# Reading a minibinder interface, substitution by substitution

The target is a dinitrogenase iron-molybdenum cofactor biosynthesis domain-containing protein from Thermodesulfobacteriota, possibly just one domain of it. The site combines a hydrophobic patch, formed by strands and a helix, with a neighboring acidic loop.

Target sequence: MNIAIAVDGDSMESTVAEQFELCRNLLIVNAETMGVTTIPNAEKSLDLAGQKLAESVLQYDCEAVITCLIRPTAFELIAGACVTRFLGKGLDATTAMELMHSNRLELIRDANGGQSCGGAHHHH

Starting binder, 63 residues: QTEAEKIRKRLEERRESILEKLENGELTKLDMFFFGRYLKRHGLGDWEDYFTEEEREALAEYL

A model of the two together, with the target as the first chain:
């Protein structure tokens, strides 16, 4: 079982990134082996970074992504593939993963433009 | 291996892991939630199709 965590560093002690597309690295954590694969965020464009990071989430068959803010491009790729998104604001990656396993993290239900005013204008 | 064969192999591994965790008292509602999401992600039907009636009764409290 793989969990993707967007972080502002290069280890499980790093803080969950406040913006998915601006993370320093995406950590792919295997919950069975405790192995960590580190994927650098090398893209300068936010939407291209989000696309590439989301593609890595799908490539590793992740069950969930832990982040804070996330733009519509990455959100739609991840949510459209039925990969769960958890809010990790103010947490390090180790703590965020522990809280996810104990079902204590909030879900990210929409790209971060608010639930009632999310990126689509269709739920008037 | 084809992509479909890889998906089915991972599905069987996840199904076995659920039953093992159930026997060991380690199963959580999150385990069942992720199993359902995996099925939806790959278009593999409902979780009930992968367990016996006795197993489904035992798993029901984890939904």
């Amino acid at each position: 079982m793989n969990i993707a965590i967007a972080v502002d560093g290069d280890s499980m002690e790093s803080t969950v990134a406040e913006q998915f597309e601006l993370c320093r690295n995406l950590l792919i954590v295997n919950a069975e082996t405790m192995g960590v694969t580190t994927i650098p965020n090398a893209e300068k464009s936010l939407d291209l970074a989000g696309q590439k990071l989301a593609e890595s989430v799908l490539q590793y068959d992740c069950e969930a992504v832990i982040t804070c803010l996330i733009r519509p491009t990455a959100f739609e790729l991840i949510a459209g593939a039925c990969v769960t998104r958890f809010l990790g604001k103010g947490l390090d990656a180790t703590t965020a993963m522990e809280l996810m396993h104990s079902n204590r993290l909030e879900l990210i239900r929409d790209a971060n433009g608010g639930q009632s005013c999310g990126g689509a204008h269709h739920h008037h | 291996q084809t992509e479909a064969e890889k998906i089915r192999k991972r599905l069987e591994e996840r199904r076995e892991s659920i039953l093992e965790k159930l026997e060991n008292g380690e199963l959580t509602k999150l385990d069942m939630f992720f199993f359902g999401r995996y099925l939806k992600r790959h278009g593999l039907g409902d979780w009930e199709d992968y367990f016996t009636e006795e197993e489904r009764e035992a798993l029901a409290e984890y939904l």

Every structure and binding outcome here is a computed prediction, with no assay behind it.

Initially, the binder's second helix lays Leu30, Phe33 and Phe34 on the hydrophobic patch, while its Arg10, Arg14 and Arg41 form salt bridges with the acidic loop, at target Asp61 and Glu63. All substitutions are in the binder. Each candidate is made from, and compared with, the best design so far, called the reference.

## Arginine 41 to phenylalanine

The phenylalanine 41 variant is predicted to lose affinity. Arg41 pairs with target Asp61 and Glu63 and packs against Ala81. An uncharged ring cannot make those salt bridges, which may be why no reliable pose emerges.

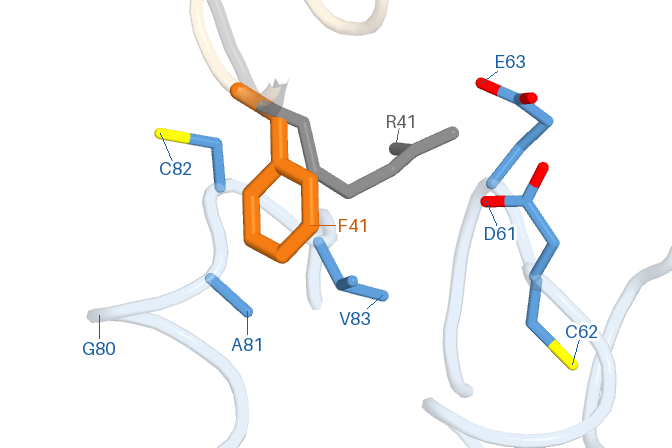
Arginine 41 to phenylalanine, overlaid on the earlier pose near target Asp61, Glu63 and Ala81, with the old side chain gray, the new orange and target residues blue. These views use one predicted model apiece and draw its polar contacts as dashes; the text goes by what most predictions agree on, which may be fewer bonds.

## Glutamate 16 to lysine

The lysine 16 variant probably binds about as strongly, going by the prediction. Neither side chain holds a steady target contact, so the charge reversal seems to go unnoticed. The reference stays.

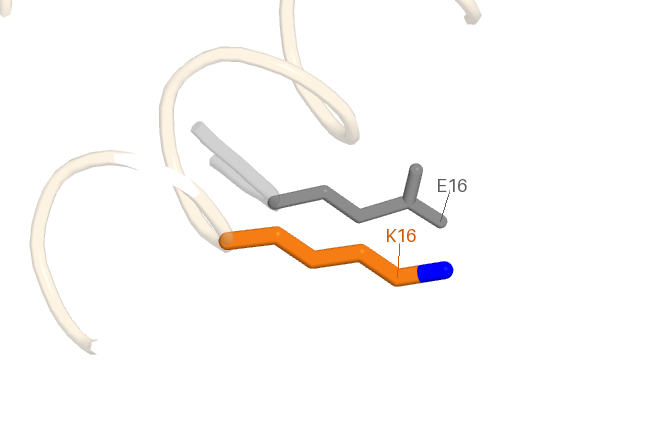
Glutamate 16 to lysine, with no target residue close enough to draw.

## Arginine 10 to lysine, phenylalanine 34 to histidine, arginine 37 to tyrosine, tyrosine 38 to histidine

Against the reference, this set is predicted to make a poorer binder, with no dependable pose. Phe34 normally packs against target Met1, Glu63, Ala64, Phe86 and Met100. Polar histidine may suit that largely greasy surface badly, but the other substitutions could contribute.

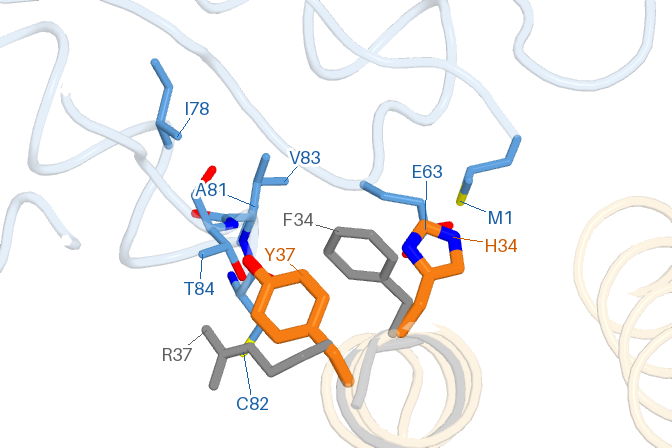
Phenylalanine 34 to histidine and arginine 37 to tyrosine, overlaid on the earlier pose near target Met1, Glu63, Cys82 and Thr84.

## Leucine 30 to glutamine, phenylalanine 34 to asparagine, arginine 37 to methionine, arginine 41 to tyrosine

This variant is expected to lose affinity, and its placement is uncertain. Two hydrophobic contact residues become polar amides while Arg41's charge disappears, so there are several plausible causes.

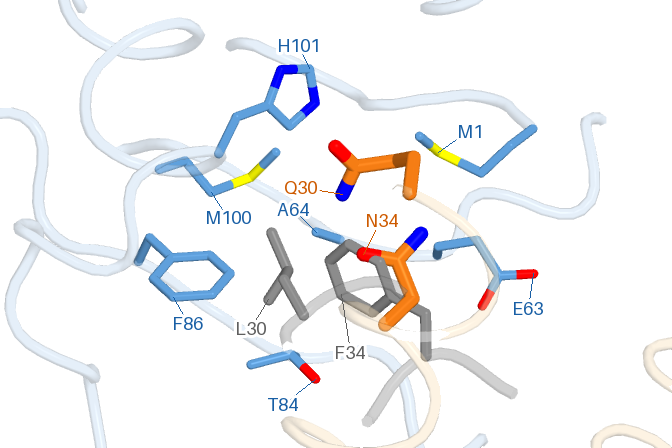
Phenylalanine 34 to asparagine and leucine 30 to glutamine, near target Phe86, Met100 and His101.

## Phenylalanine 33 to leucine

The leucine 33 variant is modelled as binding more strongly and becomes the reference. Leucine only grazes target Thr84, where phenylalanine packed. However, binder Arg37 gains a hydrogen bond to Thr84, and Arg41 gains one to the backbone of target Cys82. Trimming the ring may let the helix settle better.

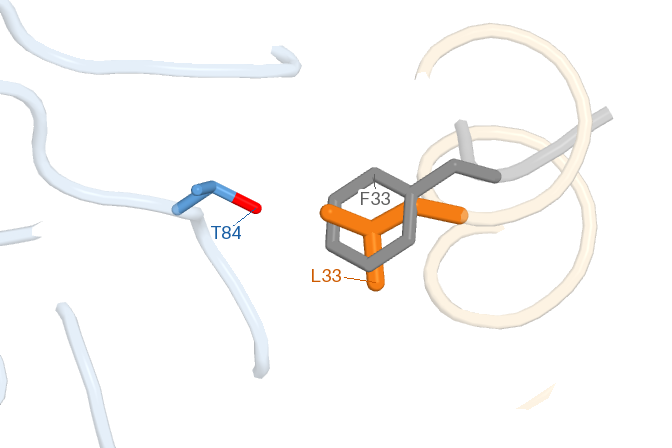
Phenylalanine 33 to leucine, beside target Thr84.

## Leucine 30 to valine

Valine 30 is predicted to make a much better binder, and it is carried forward. Leucine packs on target Phe86, Met100 and His101, whereas valine uses Phe86 and Asn103. Binder Thr28 now hydrogen-bonds to the target's His101 backbone and packs on Ser102, and binder Phe34 reaches target Ile3. The shorter side chain apparently lets its neighbors close in.

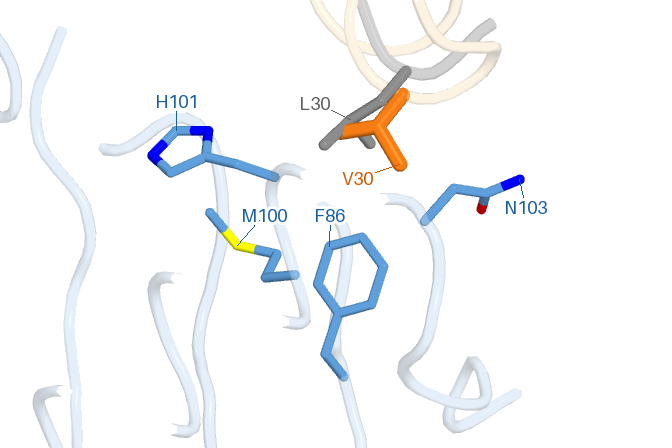
Leucine 30 to valine, among target Phe86, Met100, His101 and Asn103.

## Arginine 14 to methionine

The methionine 14 variant loses a great deal of predicted affinity. Arginine's packing and salt bridge with target Glu63 dwindle to a glancing contact. Binder Arg41 also leaves target Ala81, and binder His42 loses its hydrogen bond to Asp61, although Arg37 gains packing on target Thr84. In this background, the acidic loop seems to depend on that charge.

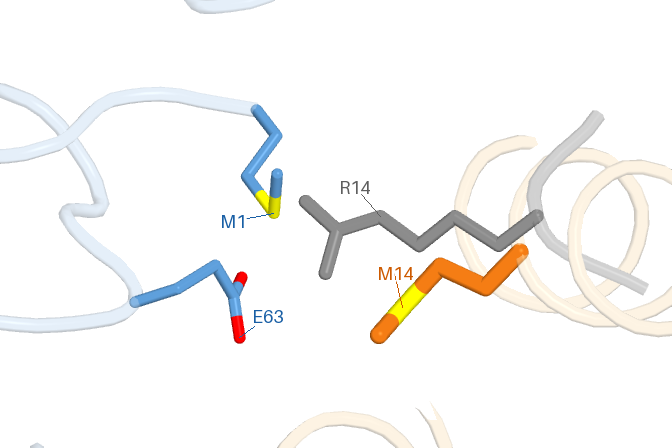
Arginine 14 to methionine, near target Met1 and Glu63.

## Arginine 10 to lysine

The lysine 10 variant is expected to bind about as strongly, so the reference stays. By now Arg10 only brushes target Asp61, and lysine makes no steady contact, so little appears to be lost.

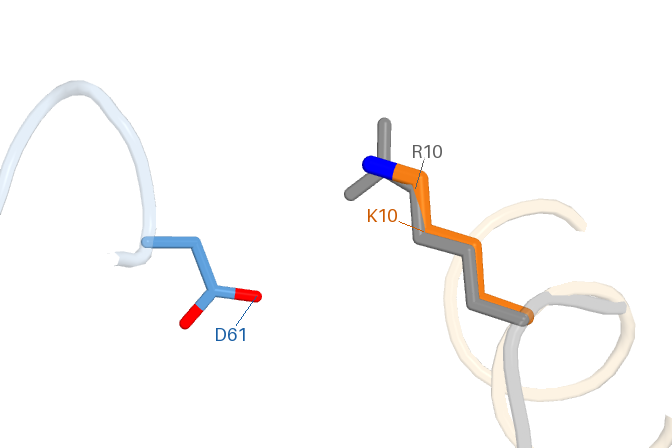
Arginine 10 to lysine, near target Asp61.

## Valine 30 to isoleucine

Isoleucine 30 is predicted to leave a poorer binder. It keeps valine's partners, target Phe86 and Asn103, but binder Thr28 no longer packs on target Ser102. Like leucine, it may be just large enough to hold the neighboring loop away.

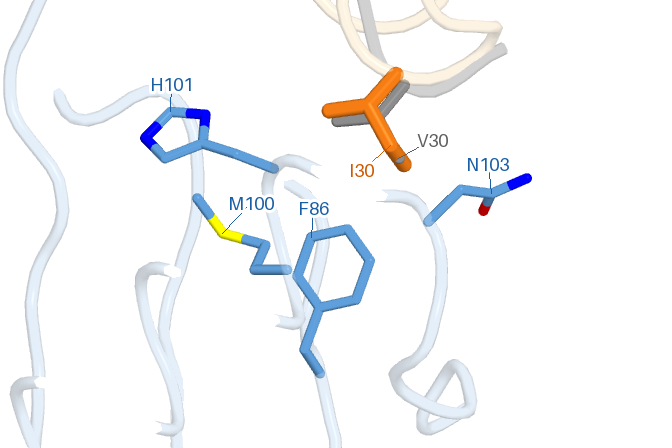
Valine 30 to isoleucine, among target Phe86, Met100, His101 and Asn103.

## Glutamate 3 to arginine, arginine 14 to methionine, arginine 37 to glycine, tyrosine 38 to lysine

This variant gains predicted affinity, and all four substitutions enter the reference. Lys38 forms salt bridges with target Asp61 and Glu63, which tyrosine hardly reached. Gly37 gives up arginine's hydrogen bond to target Thr84 but removes a positive charge near target Arg85. Arg3 and Met14 make only light contacts. Binder Leu33, Arg41 and His42 gain packing on target Thr84, Val83 and Asp61, respectively.

Met14 is costly alone, so Lys38 may be taking over the job of pairing with Glu63. Still, no single substitution can be credited.

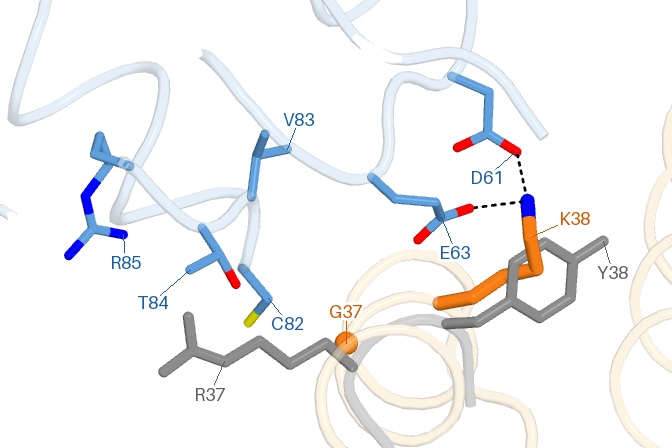
Arginine 37 to glycine and tyrosine 38 to lysine, near target Asp61, Glu63, Thr84 and Arg85.

## Threonine 28 to glutamine, valine 30 to phenylalanine, glycine 37 to tryptophan, arginine 41 to tyrosine

This variant is computed to bind far less strongly and has no trustworthy pose. Every replacement at 28, 30 and 37 adds bulk, and Arg41's charge is gone. Crowding and lost salt bridges are both plausible.

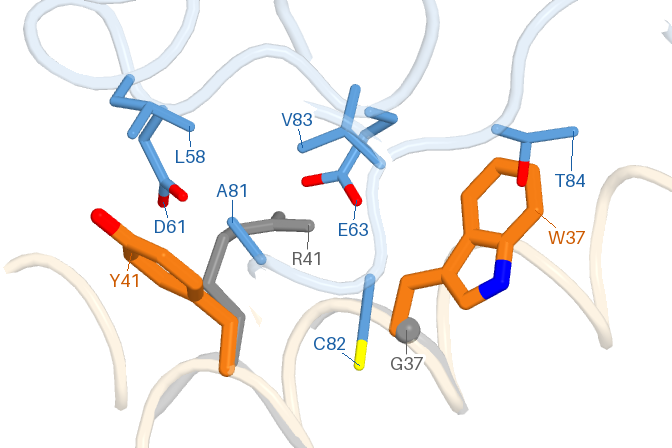
Arginine 41 to tyrosine and glycine 37 to tryptophan, overlaid on the earlier pose near target Asp61, Glu63, Cys82 and Thr84.

## Arginine 41 to glutamine

Glutamine 41 is predicted to make a much poorer binder, without a settled pose. Besides its salt bridges, Arg41 packs on target Ala81 and Val83 and hydrogen-bonds to the Cys82 backbone. Glutamine is shorter and neutral, so polarity alone seems insufficient.

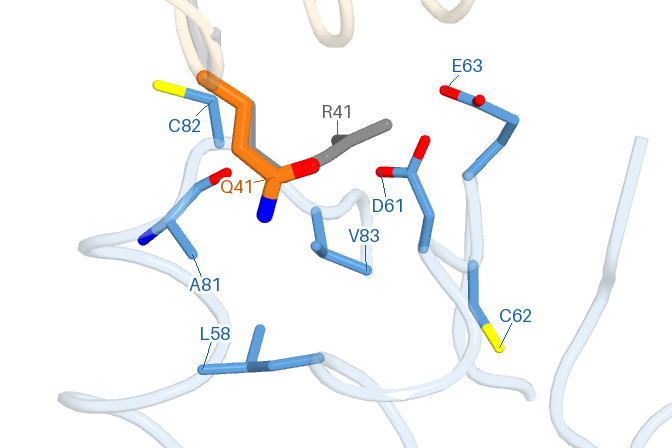
Arginine 41 to glutamine, overlaid on the earlier pose near target Asp61, Glu63 and Cys82.

## Arginine 41 to leucine

The leucine 41 variant is expected to lose affinity sharply. The binder adopts another pose, with leucine against target Thr84 and Leu107 instead of the acidic loop. This suggests that arginine helps fix the binder's position.

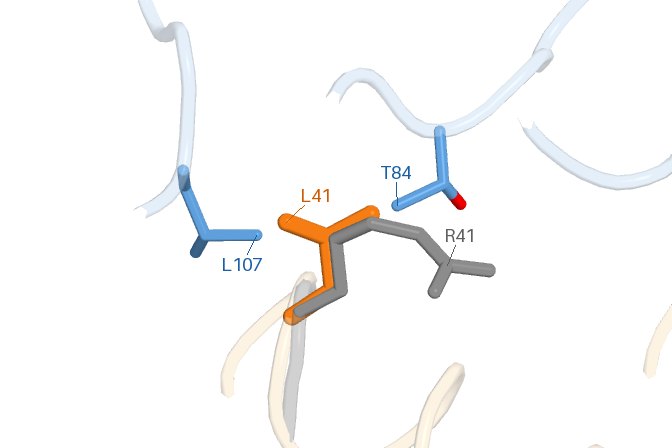
Arginine 41 to leucine, with the old binder overlaid on the new pose near target Thr84 and Leu107.

## Phenylalanine 34 to leucine

The leucine 34 variant probably binds far less strongly, according to the prediction. It still packs on target Glu63 but loses Met1, Ile3, Ala64, Phe86 and Met100, and binder His42 stops packing on target Asp61. Leucine is hydrophobic, yet apparently too small to span the patch.

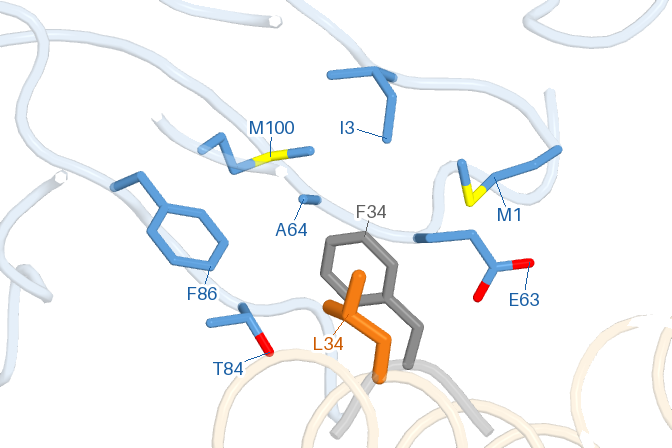
Phenylalanine 34 to leucine, among target Met1, Ile3, Glu63, Ala64, Phe86 and Met100.

## Leucine 33 to methionine, phenylalanine 34 to arginine, lysine 40 to arginine, arginine 41 to tyrosine

These substitutions are predicted to leave a far poorer binder that cannot be reliably placed. Losing Phe34 and Arg41 together could account for that, so we learn little about positions 33 and 40.

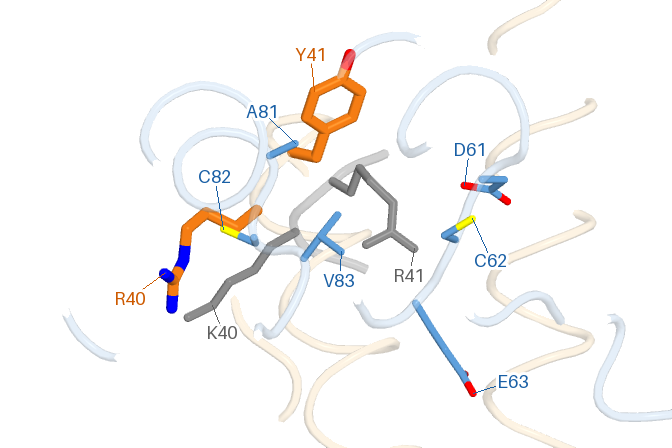
Arginine 41 to tyrosine and lysine 40 to arginine, near target Asp61, Glu63 and Cys82.

## Arginine 41 to methionine

The methionine 41 variant loses much of its predicted affinity. The pose changes, putting methionine against target Thr84, Arg85 and Leu107. A long, flexible chain without the charge seems unable to hold the acidic loop.

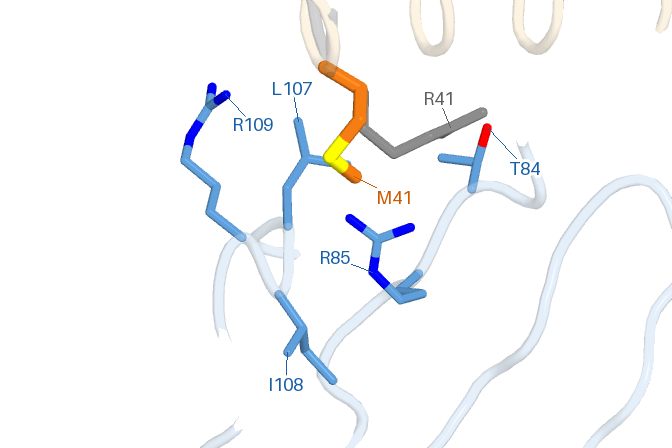
Arginine 41 to methionine, with the old binder overlaid on the new pose near target Thr84, Arg85 and Leu107.

## Leucine 33 to asparagine, phenylalanine 34 to arginine, lysine 38 to asparagine, arginine 41 to lysine

This variant is modelled as binding much less strongly, in a different pose. Asn33 hydrogen-bonds to target Thr84, but Arg34, Asn38 and Lys41 lose their predecessors' extensive contacts and merely skim the region around target Cys82. With so much changed, whether lysine alone could serve at 41 remains open.

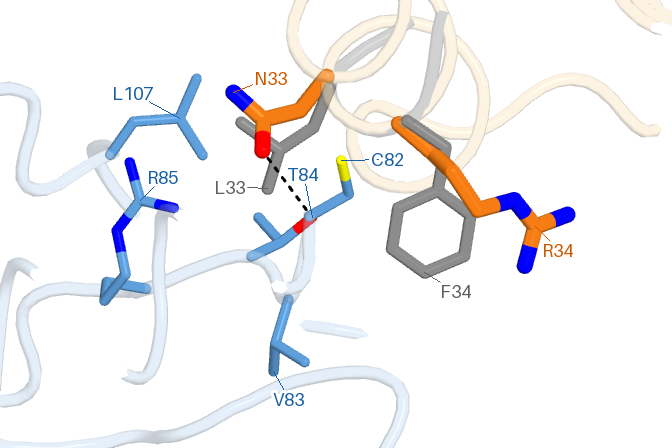
Phenylalanine 34 to arginine and leucine 33 to asparagine, with the old binder overlaid on the new pose near target Cys82 and Thr84.

## Arginine 41 to isoleucine

Isoleucine 41 is predicted to make a much poorer binder, with no convincing pose. Its branched hydrocarbon offers neither salt bridges nor a side-chain hydrogen bond, the likely problem beside target Asp61 and Glu63.

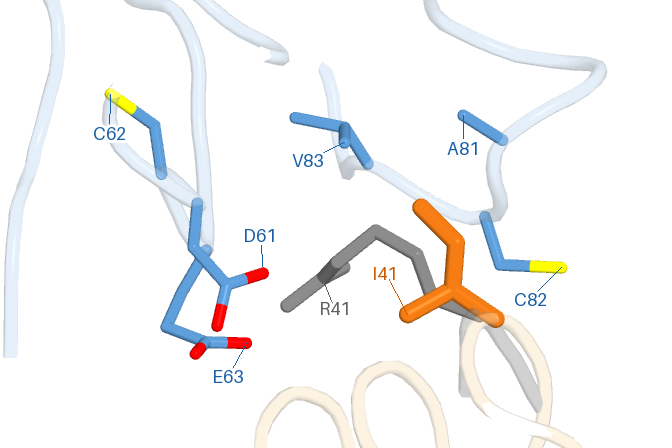
Arginine 41 to isoleucine, overlaid on the earlier pose near target Asp61, Glu63 and Cys82.

## Arginine 10 to phenylalanine

The phenylalanine 10 variant is expected to lose affinity heavily. Arginine only grazes target Met1 and Asn30. The ring packs on Met1, while binder Leu33 loses its packing on target Thr84. These small changes don't explain so large a drop.

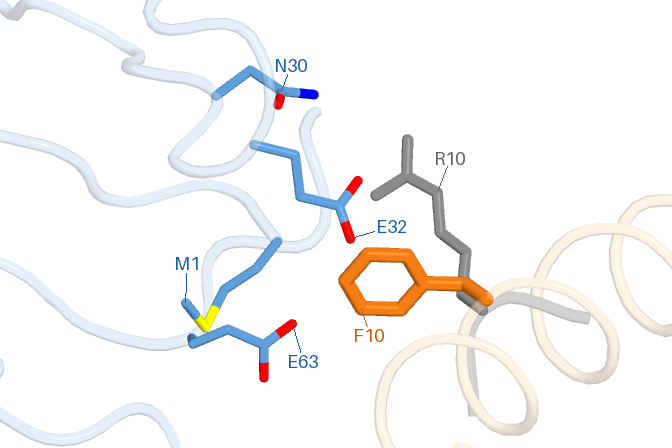
Arginine 10 to phenylalanine, near target Met1, Asn30, Glu32 and Glu63.

## What this target wants from a binder

The best design, predicted to bind far better than the start and with a confidently modelled interface, carries Arg3, Met14, Val30, Leu33, Gly37 and Lys38.

Final sequence: QTRAEKIRKRLEEMRESILEKLENGELTKVDMLFFGGKLKRHGLGDWEDYFTEEEREALAEYL

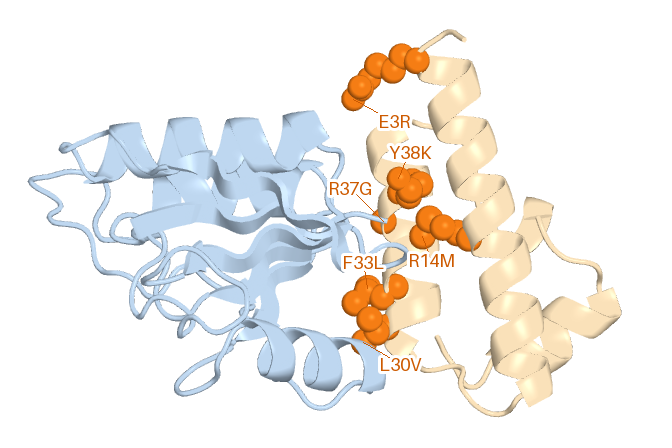
The final complex, with the target pale blue, the binder pale orange and side chains that differ from the start as orange spheres.

The predictions favor two anchors on the binder's second helix. One is a broad aromatic, Phe34, across the patch around target Ile3, Phe86 and Met100. The other is Arg41, pairing with target Asp61 and Glu63 while reaching the Cys82 backbone. That acidic loop also seems to want a second positive partner, binder Arg14 or Lys38, with His42 adding a hydrogen bond.

Around the anchors, the predictions favor modest bulk: leucine over phenylalanine at 33, and valine at 30, which appears to let binder Thr28 meet target His101 and Ser102. Glycine at 37 is accepted but never tested alone. They argue against neutral residues at 41, shrinking 34, enlarging 30, or replacing the positive side chain at 10 with phenylalanine.